The target is a 4'-phosphopantetheinyl transferase superfamily protein from Mycoplasmatota.

Target sequence: MISIDLTKIKRFRKISFQAIKRILHPAEIEDFLNLDKTKKTIFLATRWALKECIFKIDNSLFEFKNILIEKTTNGKYIFKDFQLSTTNEDGYVVAVAFKS

Starting nanobody, numbered sequentially along the chain: QVQLQESGGGLVQAGGSLRLSCKASGINLRRFDSTWYRQAPGKERELVALIDPDDRIVTVDSVKGRFTISRDNVQNTVYLEMNNLKPEDTAVYYCNADNVDTGLDYWGQGTQVTVSS

Predicted structure:
């Protein structure tokens, strides 16, 4: 099963902290709070796009706050047995997820 | 009527410790995200620490290792244990309880913490 999501980064510029808590796992919130302001918006957009892709493959994963996506030192995203990738350009994030 | 009451603030010398308490009435804190915020004069309010209903904790780097959030479900109280206090910790500390699923959002009136050098 493969999924794709396109997300406009600007959608996350002025979202409330309550909305952030619906999207991010507590460990991701800790990372988010410690980022420079210039990186917070793209972090949110990227995590949203990845979780949308995960949800499209497995609809039981509808509570995004319970999905913890980890990132390795070489930039690879990790969640269960999903294969995940992202890119961004011109104010958009594209995410792809695959699970066999 | 819902009420959050902070206590335990005050004046302390750098290197000292304080324990803030936030006692709730009218709600059960175990069903809420409980958050300590602080606001220094001329600055925006900032999150310090959070504990969710599943006891998962968020702590900002500036206070990590010095501040510890906890919840006592019997006393319906959230605590902030503050150790090795620094002048830059001087602020009004606010207790917040919110539930993201229902949209309920409650705030205390704040307690002043002043750290002298």
């Amino acid at each position: 099963m493969i999924s794709i999501d396109l997300t406009k980064i600007k959608r996350f510029r002025k979202i409330s902290f309550q909305a952030i808590k619906r999207i991010l796992h507590p460990a991701e919130i800790e990372d988010f709070l410690n980022l420079d302001k210039t990186k917070k918006t793209i972090f949110l957009a990227t995590r949203w796009a990845l979780k949308e892709c995960i949800f499209k493959i497995d609809n039981s994963l509808f509570e995004f706050k319970n999905i913890l996506i980890e990132k390795t030192t070489n930039g690879k995203y990790i969640f269960k047995d999903f294969q995940l990738s992202t890119t961004n350009e011109d104010g958009y994030v594209v995410a792809v997820a695959f699970k066999s | 009527q819902v009420q959050l009451q902070e206590s335990g603030g005050g004046l302390v010398q750098a290197g000292g410790s304080l324990r803030l308490s936030c006692k709730a009435s009218g709600i059960n804190l175990r069903r809420f995200d409980s958050t300590w915020y602080r606001q220094a004069p001329g600055k925006e309010r900032e999150l310090v620490a959070l504990i969710d209903p599943d006891d998962r904790i968020v702590t900002v780097d500036s206070v990590k290792g010095r501040f510890t959030i906890s919840r006592d479900n019997v006393q319906n109280t959230v605590y902030l244990e503050m150790n090795n206090l620094k002048p830059e910790d001087t602020a009004v500390y606010y207790c917040n309880a919110d539930n993201v699923d229902t949209g309920l959002d409650y705030w205390g009136q704040g307690t002043q913490v002043t750290v002298s050098s």

All structures and binding effects described here are computed predictions, and however plausible, none was measured.

## Candidate 1: D52L

The change D52L replaced a CDR2 aspartate that only grazed the target's Pro26. It was predicted to be advantageous and became the baseline. Leu52 rested against Pro26, probably because a hydrocarbon side chain suits the nonpolar proline ring better than a carboxylate does. Elsewhere, the binder's Asp98 and Leu104 gained contacts with target Gln18, while its Arg56 lost a hydrogen bond to target Asn66.

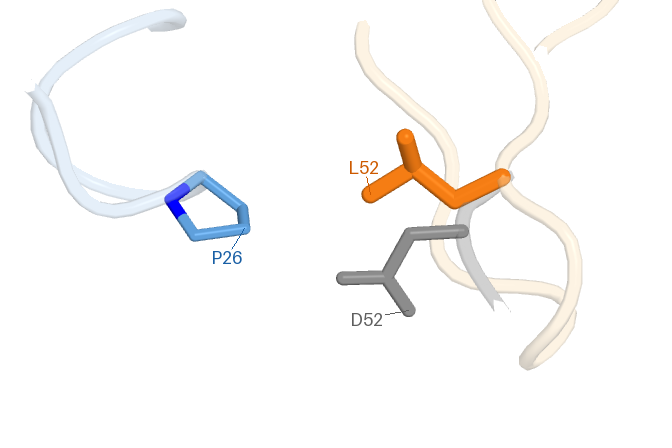
D52L beside target Pro26, with the old side chain gray, the new one orange and the target blue. In every panel, a dashed line is a polar contact in that particular model; the text follows the consensus of the predictions, so the two can differ.

## Candidate 2: L50R and N99S

L50R altered a CDR2 leucine with no stable target contact, and N99S a CDR3 asparagine that brushed target Gln18. The pair was predicted to be severely damaging. No reliable binding pose emerged. Arginine may have been unwelcome near the target's nonpolar Phe17 and positive Lys21, but the two changes could not be separated.

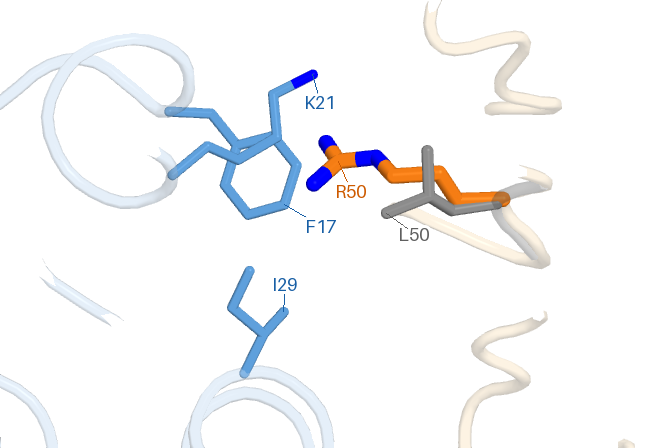
L50R overlaid on the earlier pose, with target Phe17, Lys21 and Ile29.

## Candidate 3: R56M, D98Q and N99T

This candidate combined R56M, D98Q and N99T. In the baseline, Arg56 lay against target Pro26, Asp98 hydrogen-bonded to target Gln18 and formed a salt bridge with target Lys21, and Asn99 skimmed Gln18. The predicted effect was highly damaging, and the binder could not be placed with confidence. Neutral glutamine cannot form a salt bridge, which offered one explanation, although either companion change might have contributed.

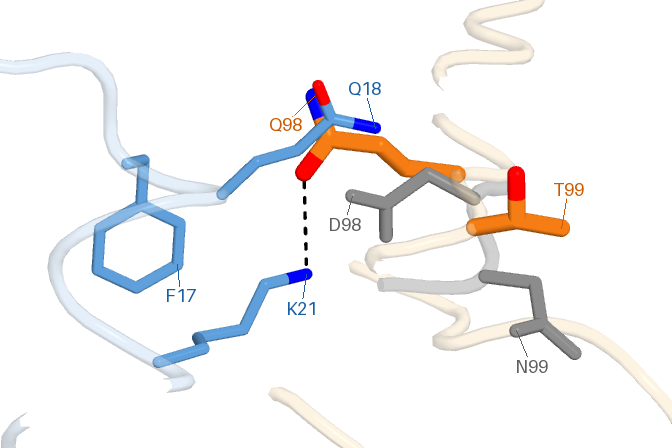
D98Q and N99T with target Phe17, Gln18 and Lys21.

## Candidate 4: D98A and L104M

D98A removed the carboxylate that engaged target Gln18 and Lys21, while L104M replaced a CDR3 residue whose backbone hydrogen-bonded to Gln18. Together they were predicted to be damaging. Ala98 scarcely reached either partner, and Met104 made no lasting contact. The binder's Val100 also lost its packing, and its Asp101 lost a salt bridge to target Lys65, suggesting that CDR3 had loosened as a whole.

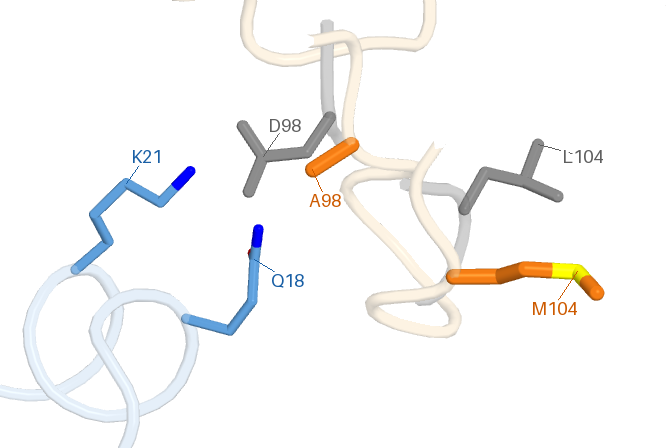
D98A and L104M with target Gln18 and Lys21.

## Candidate 5: V58I and V100I

V58I and V100I each added one carbon to a valine. Val58, in CDR2, touched target Glu30. Val100, in CDR3, lay against target Gln18 and Lys21, with a backbone hydrogen bond to Arg22. The candidate was predicted to be strongly advantageous, and both changes entered the baseline.

Ile58 reached target Pro26 and Ile29 as well as Glu30. Ile100 kept the earlier contacts and added packing against Arg22 and Lys65. Lysine and arginine have long hydrocarbon stems beneath their charged tips, so a nonpolar side chain can nestle among them. Better filling of both sites probably explained the gain, though the share of each was unknown.

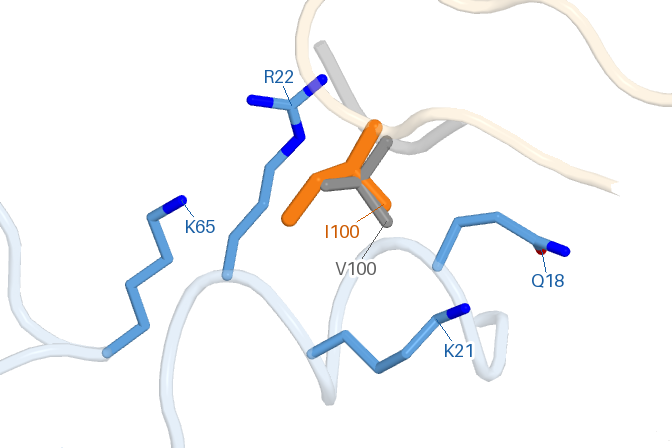
V100I among target Gln18, Lys21, Arg22 and Lys65.

## Candidate 6: D105N

D105N neutralized a CDR3 aspartate at the fringe of target Gln18. The change was predicted to be tolerated, with no clear gain, so the baseline stood. Asn105 remained just as peripheral, although the binder's Ile100 lost its contact with Gln18. The charge at position 105 apparently mattered little.

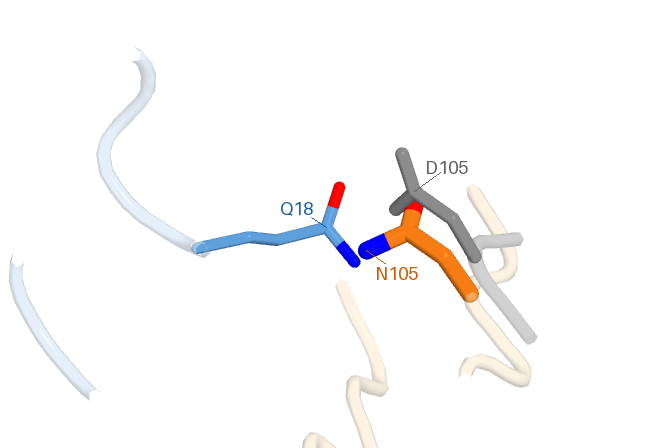
D105N near target Gln18.

## Candidate 7: D33N, I58L and I100T

D33N removed the charge from a CDR1 residue salt-bridged to target Lys21. It came with I58L and I100T, which altered the isoleucines contacting target Pro26, Ile29 and Glu30, and target Gln18, Lys21, Arg22 and Lys65, respectively. This combination was predicted to be very damaging, leaving no dependable model of the complex. Lost charge pairing, different branching at 58 and a smaller, more polar residue at 100 were all possible causes.

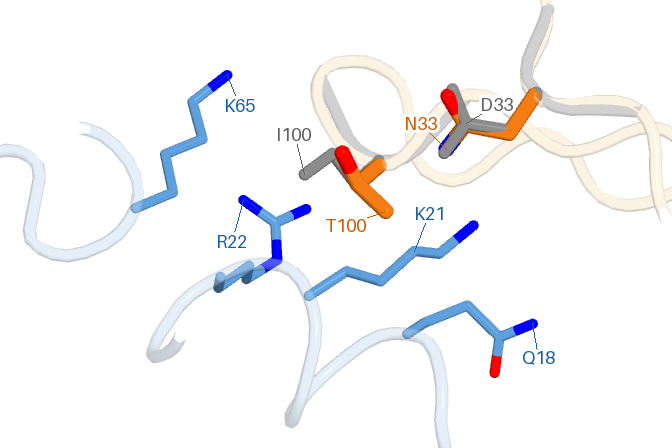
I100T and D33N overlaid on the earlier pose, with target Gln18, Lys21, Arg22 and Lys65.

## Candidate 8: D33K

D33K reversed the charge of the same partner of target Lys21. On its own, it was predicted to be severely damaging. No convincing pose was found. The likely reason was that an attractive pair had become two neighboring positive charges, with a longer side chain to accommodate as well.

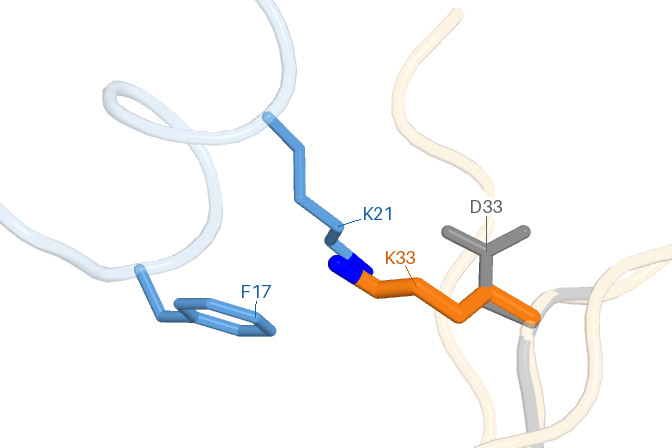
D33K overlaid on the earlier pose, with target Phe17 and Lys21.

## Candidate 9: L29V, L52F and P53I

L29V in CDR1 and P53I in CDR2 replaced residues without persistent target contacts, while L52F enlarged the leucine resting on target Pro26. The set was predicted to be advantageous, and all three changes were carried forward.

Phe52 spanned target Pro26 and Ile29, whereas the binder's Val29 and Ile53 stayed out of contact. The broad aromatic ring plausibly covered this nonpolar patch better, though effects of the other changes on loop shape could not be excluded. The gain came despite lost contacts between binder Ile58 and target Pro26, binder Val60 and target Leu33, and binder Asp101 and target Lys65.

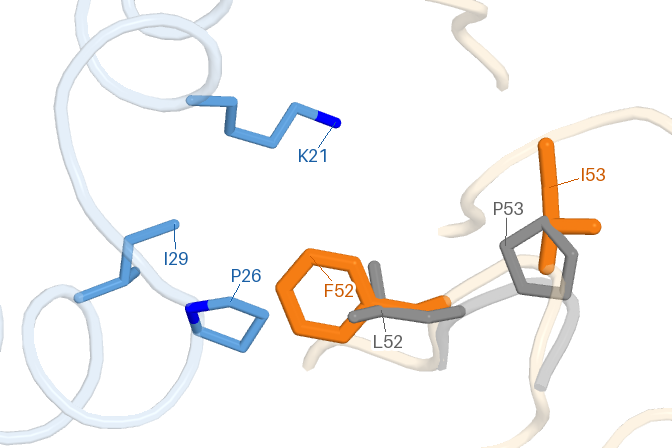
L52F and P53I with target Lys21, Pro26 and Ile29.

## Candidate 10: D33G, R56G and G103S

D33G and R56G stripped away the side chains that met target Lys21 and Pro26, respectively. G103S added one where CDR3 lightly touched target Gln18 and Arg22. The result was predicted to be highly damaging, and the binder's position became uncertain. Loss of the Asp33 salt bridge was again a suspect, but exchanging glycines could also have altered the loops' flexibility.

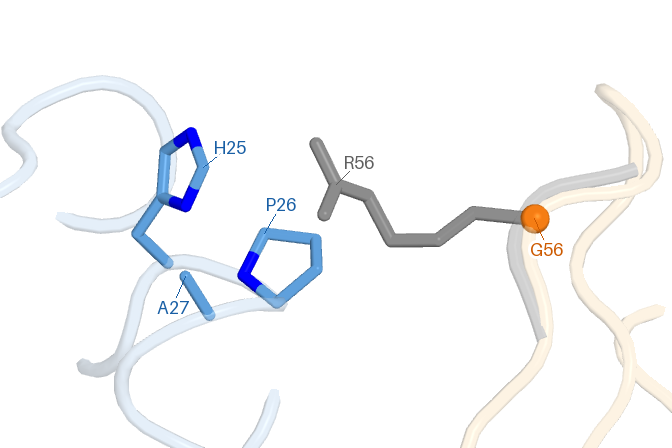
R56G overlaid on the earlier pose, with target His25, Pro26 and Ala27.

## Candidate 11: D33N and F52W

D33N, at the salt bridge to target Lys21, was paired with F52W, at the ring covering target Pro26 and Ile29. The predicted effect was strongly damaging. Asn33 hardly met Lys21, and the binder's Asp98 lost its hydrogen bond to target Gln18. Trp52 kept both of phenylalanine's contacts and also reached Lys21. That extra packing seemingly could not replace the salt bridge, or the larger ring itself crowded the site.

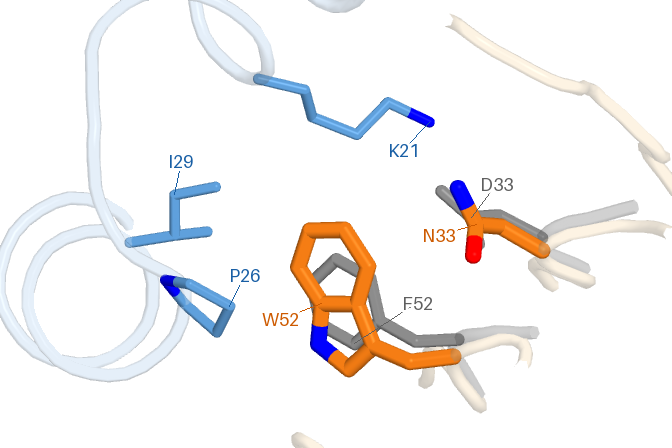
F52W and D33N with target Lys21, Pro26 and Ile29.

## Candidate 12: R56H

R56H shortened the CDR2 side chain lying against target Pro26. It was predicted to be tolerated but offered no advantage, and Arg56 was retained. His56 made only glancing contact with the proline, suggesting that neither close packing nor a full positive charge was essential here.

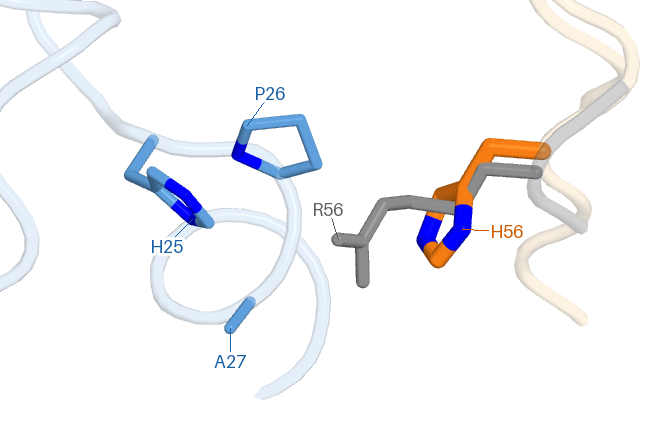
R56H beside target His25, Pro26 and Ala27.

## Candidate 13: R56Y, I100V and D105N

R56Y changed the same neighbor of target Pro26. It was joined by I100V, trimming the residue among target Gln18, Lys21, Arg22 and Lys65, and by D105N at the edge of Gln18. Overall, the candidate was predicted to be damaging.

Tyr56 kept the Pro26 contact and hydrogen-bonded to target Glu30, Asn105 stayed peripheral, and the binder's Asp101 regained its salt bridge to Lys65. Val100, however, packed only against Lys21, while keeping its backbone bond to Arg22. Since D105N had been tolerated earlier, reduced packing at 100 was a likely cause, although tyrosine was never tested alone.

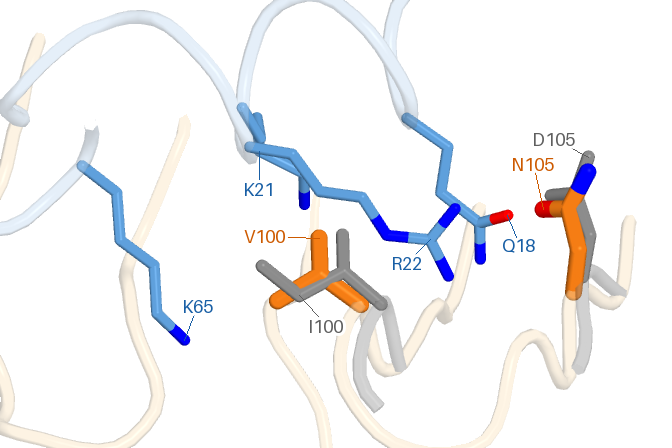
I100V and D105N with target Gln18, Lys21, Arg22 and Lys65.

## Candidate 14: L50M and I100Y

L50M replaced a leucine that by now rested against target Phe17, and I100Y put an aromatic ring among target Gln18, Lys21, Arg22 and Lys65. The two were predicted to be very damaging. Met50 touched both Phe17 and Lys21, but Tyr100 contacted only Arg22 and lost the backbone hydrogen bond. The binder's Asp98 also parted from Gln18, and its Phe52 from target Ile29. Tyrosine was probably too bulky for the site, though methionine may have shared responsibility.

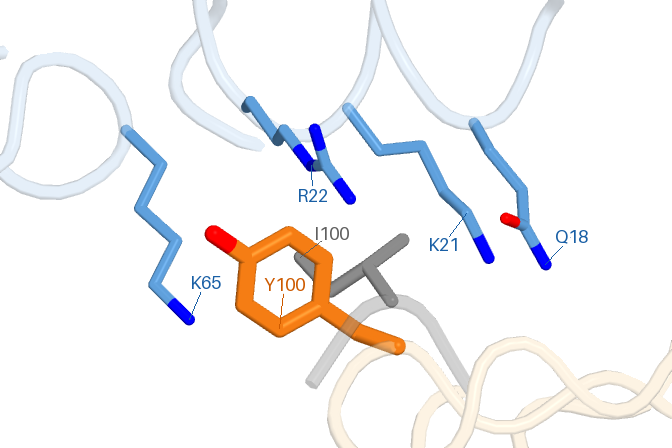
I100Y with target Gln18, Lys21, Arg22 and Lys65.

## Candidate 15: L104A

L104A shortened the residue whose backbone hydrogen-bonded to target Gln18. Predicted to be tolerated, with essentially no effect, it was not adopted. Ala104 kept the bond, as expected for an interaction that did not use the side chain. In hindsight, this made D98A the likelier culprit in candidate 4, without clearing methionine.

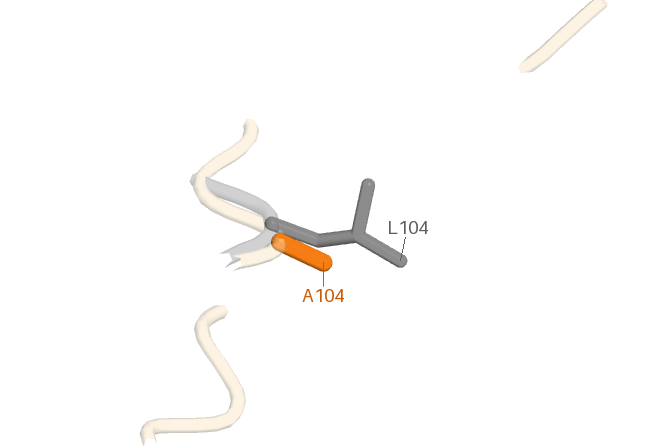
Close-up of L104A, with no target residue near enough to be drawn.

## Candidate 16: N99G

N99G removed a side chain that only brushed target Gln18. The change was predicted to be severely damaging. Gly99 still grazed Gln18, but the neighboring Ile100 lost its packing against target Gln18 and Lys65. Direct contacts at 99 did not explain so large an effect. Asparagine may have supported the shape of CDR3, which would also fit the poor results of the candidates carrying serine or threonine there.

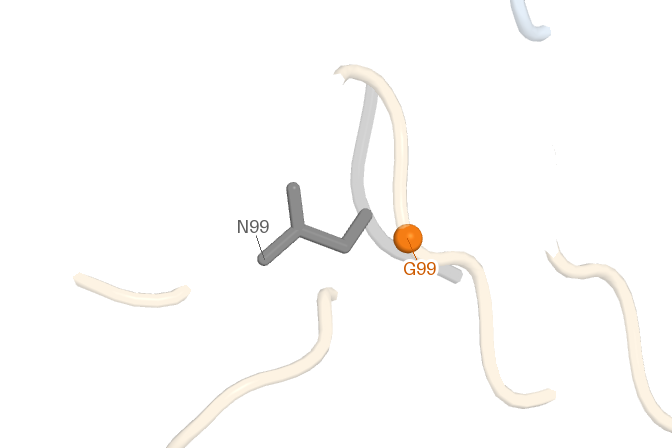
Close-up of N99G, with no target residue close enough to be shown.

## What the predictions favor

The best design was candidate 9, which carried L29V, D52F, P53I, V58I and V100I and was predicted to bind far better than the starting nanobody.

Final sequence: QVQLQESGGGLVQAGGSLRLSCKASGINVRRFDSTWYRQAPGKERELVALIFIDDRIITVDSVKGRFTISRDNVQNTVYLEMNNLKPEDTAVYYCNADNIDTGLDYWGQGTQVTVSS

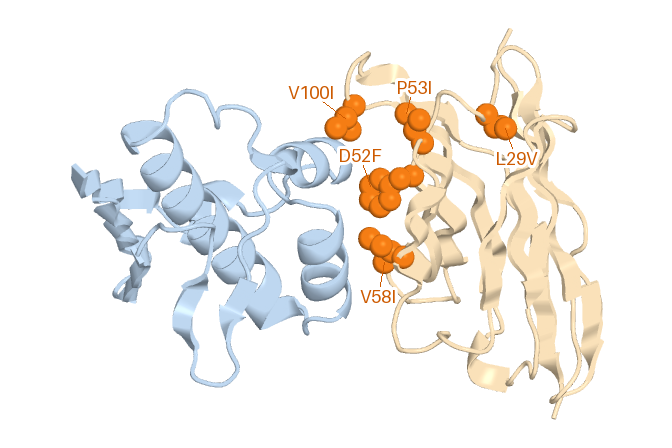
The final complex, with the target pale blue, the binder pale orange and the side chains that differ from the start as orange spheres.

The predictions favor negative charges at binder positions 33 and 98, both paired with target Lys21. Beside them, they favor isoleucine at 100, fitted among target Gln18, Lys21, Arg22 and Lys65, and asparagine at 99, probably for loop support. The target's Pro26 and Ile29 patch appears to want nonpolar cover, best supplied here by Phe52 and Ile58.

The final model also placed binder Leu47 and Leu50 against target Phe17, with Leu47 reaching Leu33. The binder's framework residues Glu44, Asp61 and Lys64 made polar contacts with target Lys37, Asn34 and Glu30, respectively, though their importance was untested.

Binder positions 56, 104 and 105 each accepted a substitution. The predictions argue against reversing the charge at 33 or putting glycine at 99. On the less direct evidence of combined changes, they also discourage neutralizing Asp33 or Asp98, placing arginine at 50, or making residue 100 smaller, more polar or much bulkier.